Researcher: The target is a DUF3365 domain-containing protein from a Flavobacteriales bacterium.

Target sequence: MRHWMISFVLVGFASCTATAPLDETAALEKGKRITSATFQALSARLSAAMQAGGPARAVEYCSLNALPLVDSISVAEGVHIKRTSDRLRAVHDSPDADEKRALQVMLDQWAQGNAGTVLSDVRMLGDSVAYYQPILIASPTCLKCHGTAGLDLDSNAFAVITQHYPEDAATGYALGELRGMWSIRWKN

Starting antibody Fv: VH: QVQLQESGGGLVQPRGSLKLSCAASGFTFSKYAMNWVRQAPGKGLEWVARIVNKKYNYATYYADSVRDRFTISRDDSQSMLYLQMNNLKTEDTGIYYCVRIDNTGNLDYWGQGTTLTVSS VL: DIQLTQSPSSLAVSAGEKVTMNCKSSQNVLSEDFGINFLAWYRQKPGQSPKLLIYWASNRESGVPDRFTGSGSGTDFTLTISSVQAEDLAVYYCKQSFDGTTFGGGTKLEIK

Structure prediction before any mutation:
Amino acid sequence: MRHWMISFVLVGFASCTATAPLDETAALEKGKRITSATFQALSARLSAAMQAGGPARAVEYCSLNALPLVDSISVAEGVHIKRTSDRLRAVHDSPDADEKRALQVMLDQWAQGNAGTVLSDVRMLGDSVAYYQPILIASPTCLKCHGTAGLDLDSNAFAVITQHYPEDAATGYALGELRGMWSIRWKN
Amino acid sequence: QVQLQESGGGLVQPRGSLKLSCAASGFTFSKYAMNWVRQAPGKGLEWVARIVNKKYNYATYYADSVRDRFTISRDDSQSMLYLQMNNLKTEDTGIYYCVRIDNTGNLDYWGQGTTLTVSS
Amino acid sequence: DIQLTQSPSSLAVSAGEKVTMNCKSSQNVLSEDFGINFLAWYRQKPGQSPKLLIYWASNRESGVPDRFTGSGSGTDFTLTISSVQAEDLAVYYCKQSFDGTTFGGGTKLEIK
């Protein structure tokens, strides 16, 4: 007999351990809210560091404090928050297989000239929700830490980057480049 | 300085063929997506074709008006962009610009153009 | 297929006057996720290639005088020249890059 009939029976058995179906609208709203809150918290601290000592101080602040801040928000929200990229500054933000695939789809759409159609996305990974939101170099200010040495990258920031991020790949960006994505995960 | 120089325009009869070239200098050509944009006499601008870089396997995109008749290509080793135009129509007449696109989605550097005339 | 309609098709003003021209998109070109309008303005002087003036609806390209201001969101966009100068004689095009690439029909500006 064909295994297709067994597949329907297996779906029935899975209902004993099934999580609720993914509510995409609610999941997108949750991911957007958490991303916004995390970005606001990071931006407030980076702005203060920028005012205190320019781009170099901001990079130094991130190297010491960004992960603890993101971790505290992760605990408070019951989620896991990461900012990942194909060109990393911090090694602990390395993408997993699904993050790599999602990021490549975004990069492909960007390259096609369909920049406005690069959207946040949600999916189920096992019993967890994965929320991905693209990150763009949207301001010339971003280039003080992500730009090109000898052009728009701040020389003092570059020195701090070299010291704190010896494996950094997150310089040489231009305005409008897709920098990476937020990756937020939680149990459904 | 970014420079883009088109060549290969001329007078062609309908259903004819012509190949345009664009020599690029002053930037790392292989890292940029490249475009052709045309302008009919006394008319506005029309995007024609795009070719992306090696990272995206040199994928190509075309306006509906030229799909299946035009082929965009590039040679990164020589910093050259090409447009092969087949089965030409009188409405293909115009100035053809070689154009670089930046990451903001903007056509930031334009050549001076080369003129194609398709006339019976 | 995103179509851009520019108005007026032409106008003539005296030097020093304020000029406003409009671009209307058939579809929303605002990315909600980025908060960016993928709409740009180009100037084409007589006998010259087009030149980028404004990107992302309101950002001035490097080297563009501050008399040029882009505004608007979603489907309705405006280019304003606060005090027109003789060298502003040109055709002005809007362009979208939200989904593919399309230009408006242009607005011809003449200086009396």

Modeller: All structures and binding outcomes here are computed predictions, and none is a laboratory measurement.

Researcher: With each chain numbered sequentially, HC and LC marking the antibody's heavy and light chains, and target residues unprefixed, the first candidate is HC G105Q. The glycine has no stable target contact. What happens?

Modeller: Predicted affinity rises, making this the best design so far. The glutamine rests against W110 and hydrogen-bonds to its backbone, probably spanning a gap that glycine leaves open. HC Y56 loses its bond to the L107 backbone.

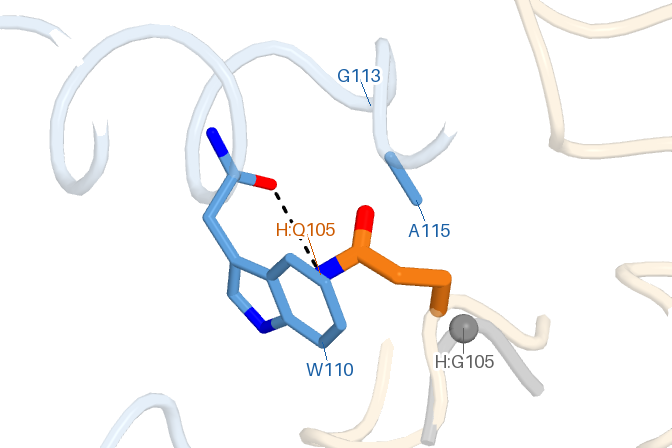
HC G105Q beside target W110, G113 and A115, with the old residue gray, the new one orange and the target's residues blue. Here and below, any dashes link polar atoms that lie close in one sampled model; the discussion ignores those that don't recur across predictions.

Researcher: What about LC D33N with LC F98Y? The aspartate hydrogen-bonds to the side chain and backbone of S120, while the phenylalanine touches G116 and bonds to it backbone to backbone.

Modeller: The pair scores level with the best design so far and is not kept. Asparagine trades the S120 backbone bond for one to V118 and meets L119 and P134. Tyrosine adds a backbone bond to T117. These extra contacts bring no evident benefit.

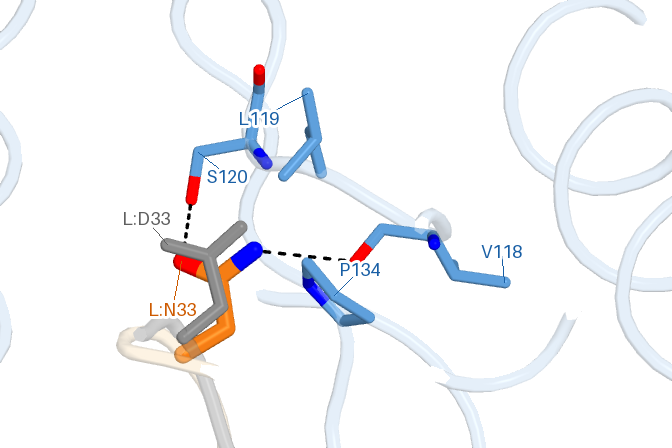
LC D33N with target V118, L119, S120 and P134.

Researcher: Next come LC W56M and LC F98T. The tryptophan lies against L136, A138, L175 and G176, and the phenylalanine against G116.

Modeller: Predicted affinity falls, so both are dropped. Methionine reaches only G176, whereas threonine keeps G116 and adds a backbone bond to A115. Losing the broad ring over a hydrophobic patch is the likelier cause, though neither swap is isolated.

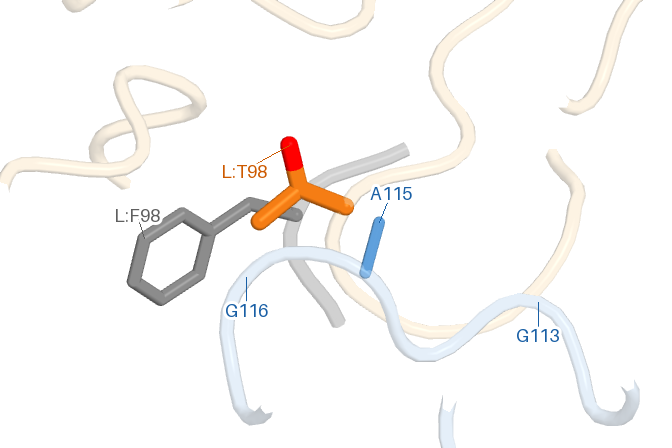
LC F98T near target G113, A115 and G116.

Researcher: LC S97 only grazes the target loop at G113, N114 and A115. How does LC S97Y fare?

Modeller: It makes little difference, and serine stays. A backbone bond to A115 appears as the one between LC G100 and G113 disappears, which may be an even trade.

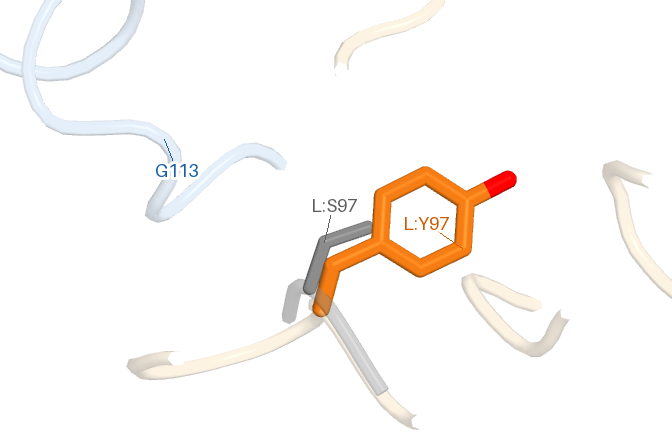
LC S97Y beside target G113.

Researcher: And HC Y56I? The tyrosine sits along the target helix at L107, D108 and A111.

Modeller: Predicted affinity holds steady, and the swap is left behind. Isoleucine touches only A111, suggesting that the ring's wider coverage of this helix contributes little.

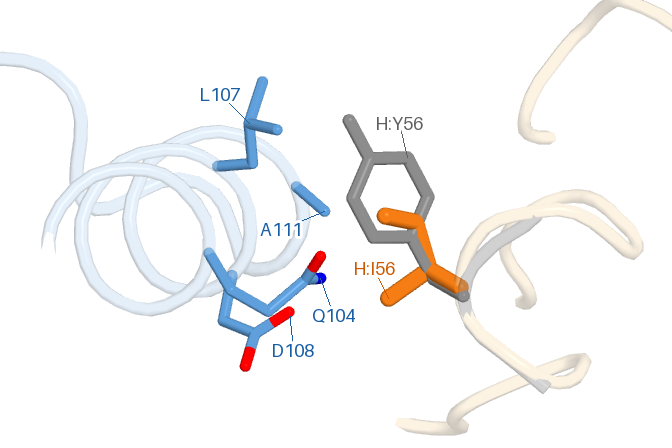
HC Y56I facing target Q104, L107, D108 and A111.

Researcher: What does LC D33N do alone, replacing the aspartate that bonds to S120?

Modeller: It ties with the best design so far, which stands. Asparagine bonds to S120 and the V118 backbone and contacts L119 and P134. A neutral polar group apparently serves this loop as well as a charged one.

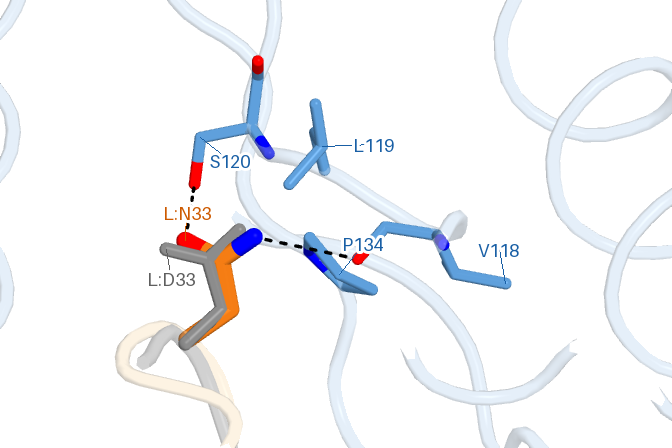
LC D33N among target V118, L119, S120 and P134.

Researcher: And LC F98Y alone, where the phenylalanine meets G116?

Modeller: Predicted affinity is again about the same, so phenylalanine remains. Tyrosine preserves the G116 contacts and gains a backbone bond to A115, while LC G100 loses its bond to G113. The bonding here uses the main chain, which may explain why a hydroxyl adds nothing.

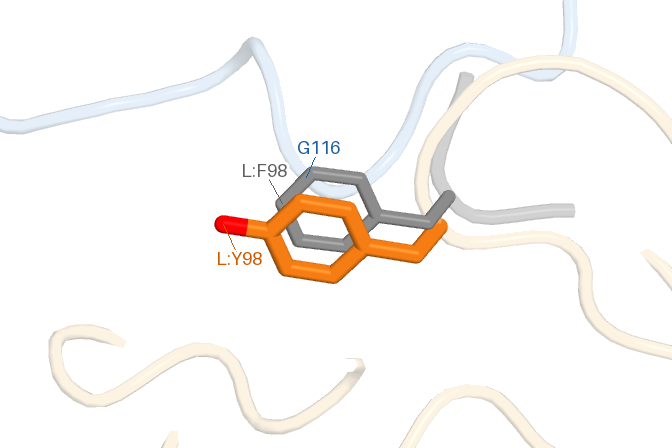
LC F98Y next to target G116.

Researcher: HC R50 leans on Q112 and hydrogen-bonds to its backbone. What comes of HC R50L?

Modeller: The candidate scores below the best design so far and is discarded. Leucine still touches Q112, but its side chain cannot donate a hydrogen bond, which probably accounts for the drop. The bond from LC G100 to G113 also goes, but other candidates lose that without penalty.

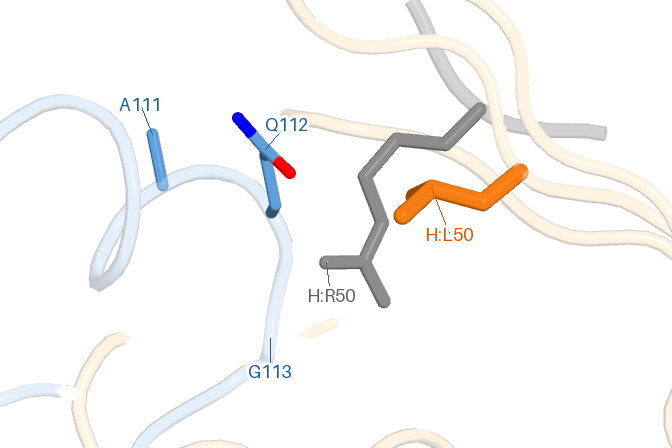
HC R50L by target A111, Q112 and G113.

Researcher: How about LC S97T, at the serine skimming G113 to A115?

Modeller: Predicted affinity hardly moves, and the swap is set aside. Threonine repeats tyrosine's exchange, gaining the A115 backbone bond as LC G100 loses G113, so size seems unimportant.

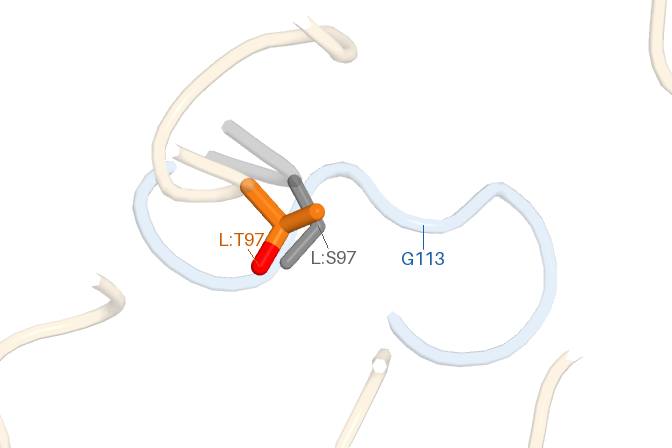
LC S97T near target G113.

Researcher: LC S97R puts a charge at that same lightly touching position. What follows?

Modeller: Another tie, so serine is retained. Arginine rests against G113, and the same exchange of backbone bonds occurs. With such different side chains scoring alike, this position looks permissive.

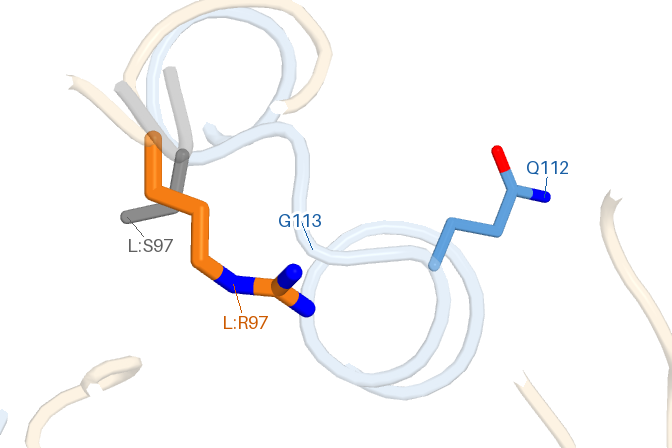
LC S97R with target Q112 and G113.

Researcher: The next candidate combines LC D33W and LC F38V. The aspartate bonds to S120, and the phenylalanine contacts W110 and A115.

Modeller: Predicted affinity falls sharply, and neither is kept. The complex cannot be placed reliably, so there are no new contacts to interpret. Tryptophan may be too bulky for a site that accepts aspartate and asparagine, but the valine could also contribute.

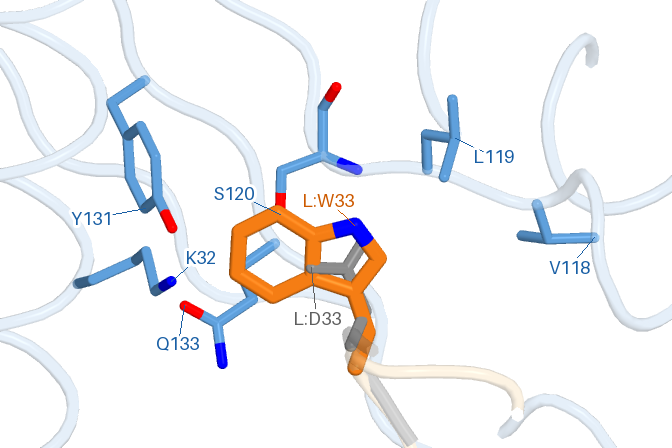
LC D33W with target residues including V118, L119, S120 and Y131.

Researcher: What if LC F38W enlarges the ring against W110 and A115?

Modeller: It scores on a par with the best design so far and is not adopted. Tryptophan touches the same residues, while LC F34 loses L178. The extra bulk seems to find nothing useful.

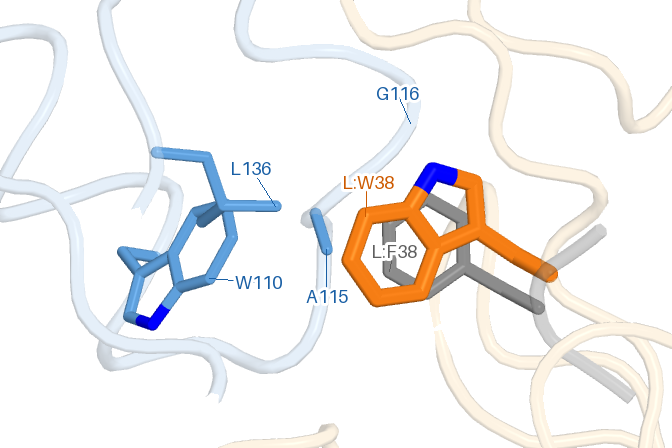
LC F38W amid target W110, A115, G116 and L136.

Researcher: Now take HC I101R with LC D99N. The isoleucine makes no lasting target contact, and the aspartate just brushes G113, N114 and T117.

Modeller: Predicted affinity rises, and both swaps join the best design so far. Arginine hydrogen-bonds to the A111 backbone, while asparagine remains peripheral. HC R50 and HC V52 lose their packing against Q112 and A111, respectively. Arginine may suit the exposed carbonyls at the helix end, but removing aspartate's charge could also help, so the credit belongs to the pair.

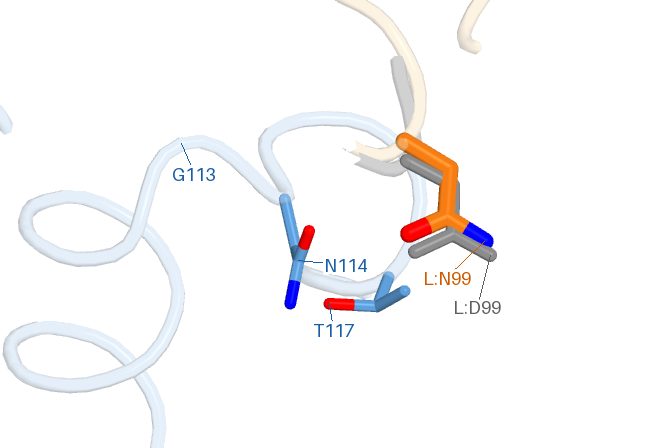
LC D99N near target G113, N114 and T117.

Researcher: In this background, LC S97 lightly touches G113 and A115. What does LC S97Y do here?

Modeller: Predicted affinity is essentially unchanged, and serine stays. Tyrosine merely skims A115. Elsewhere LC D33 gains contacts while HC N103, LC F34 and LC G100 lose some, and these shifts may cancel.

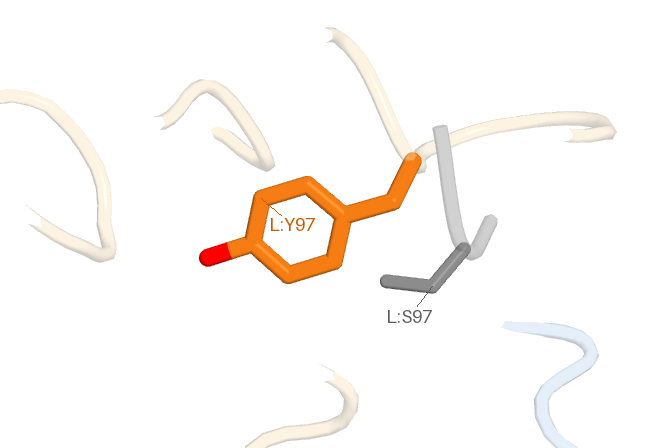
LC S97Y, with no target residue close enough to be drawn.

Researcher: And HC Q105F with LC S97L? The glutamine lies against W110 and bonds to its backbone, while the serine grazes G113 and A115.

Modeller: This scores below the best design so far and is dropped. Phenylalanine contacts W110, G113 and A115 without the hydrogen bond, and leucine hardly engages. The HC K55 salt bridge to D86 and the LC G100 bond to G113 also vanish. Since LC position 97 tolerates other swaps, I suspect the lost glutamine bond, though the pair cannot prove it.

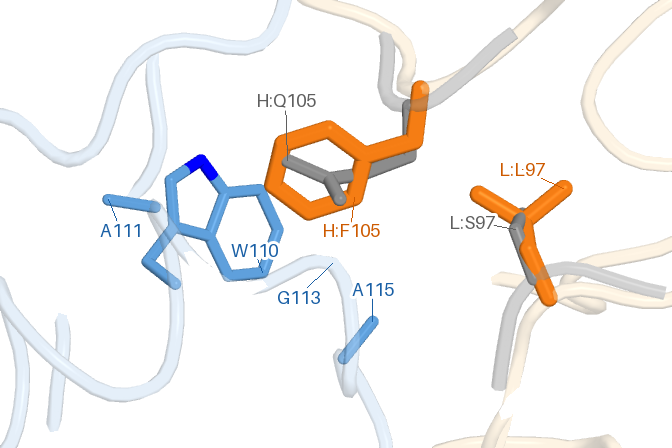
HC Q105F and LC S97L with target W110, A111, G113 and A115.

Researcher: How does LC F38P fare, replacing the ring that meets W110 and A115?

Modeller: It scores above the best design so far and takes its place. Proline touches only A115, but HC R101 gains a bond to the Q112 backbone, HC Q105 reaches G113, and LC D33 bonds to the L119 backbone. Some contacts go, including the HC K55 salt bridge, which therefore looks dispensable. Proline may shape its loop or let neighbours settle closer in a way neither aromatic residue does.

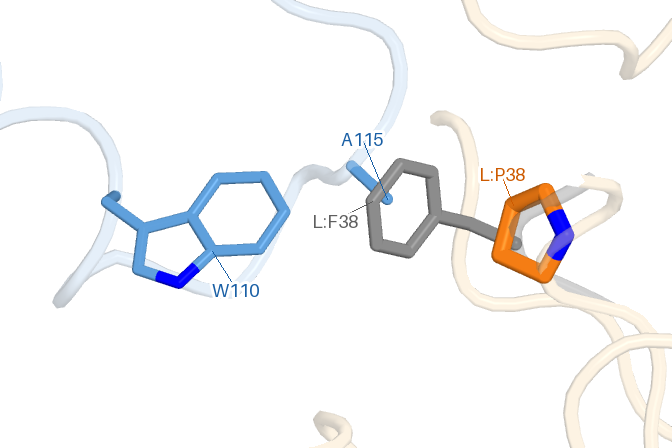
LC F38P beside target W110 and A115.

Researcher: What about HC N103H with LC D33N? HC N103 contacts G176 and E177. The aspartate now touches V118, L119 and P134 and hydrogen-bonds to L119 and S120.

Modeller: Predicted affinity falls, so neither carries forward. Histidine keeps E177 but trades G176 for A174. The new asparagine bonds to S120 and the V118 backbone, losing P134 and the L119 and S120 backbone bonds. LC D33N is neutral in the earlier background, but aspartate is more engaged here, so either swap could be responsible.

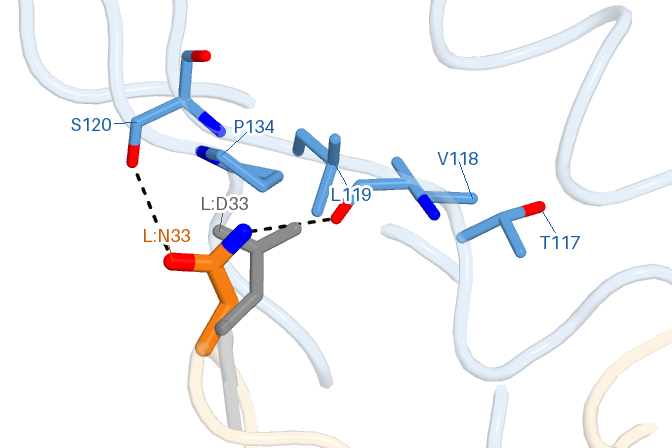
LC D33N alongside target T117 to S120 and P134.

Researcher: Which design is best overall?

Modeller: The one carrying HC I101R, HC G105Q, LC F38P and LC D99N. Its predicted affinity is far above the starting design's, and its interface is modelled with confidence.

Final sequences: VH: QVQLQESGGGLVQPRGSLKLSCAASGFTFSKYAMNWVRQAPGKGLEWVARIVNKKYNYATYYADSVRDRFTISRDDSQSMLYLQMNNLKTEDTGIYYCVRRDNTQNLDYWGQGTTLTVSS VL: DIQLTQSPSSLAVSAGEKVTMNCKSSQNVLSEDFGINPLAWYRQKPGQSPKLLIYWASNRESGVPDRFTGSGSGTDFTLTISSVQAEDLAVYYCKQSFNGTTFGGGTKLEIK

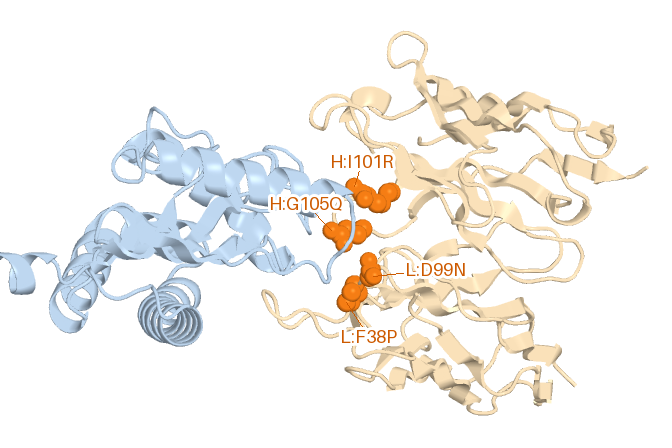
The whole final complex, with the target pale blue, the binder pale orange and the side chains that differ from the start as orange spheres.

Researcher: What does this target want from a binder?

Modeller: The predictions favor long hydrogen-bond donors reaching the backbone at the helix end, W110 to Q112: HC R50, HC Q105 and probably HC R101, which arrives together with LC N99. Aromatic rings cover the hydrophobic surface, with LC W56 on L136 and L175, and LC F34, never swapped, on W110, P134 and L178. A small polar residue suits LC position 33 beside S120, and proline is preferred to an aromatic at LC position 38. LC positions 97 and 98 bond through their backbones, and LC 97 accepts varied side chains.

The predictions argue against leucine at HC position 50. Less certainly, because the evidence comes from pairs, they also discourage phenylalanine at HC 105, shrinking LC W56, and combining LC D33W with LC F38V or HC N103H with LC D33N.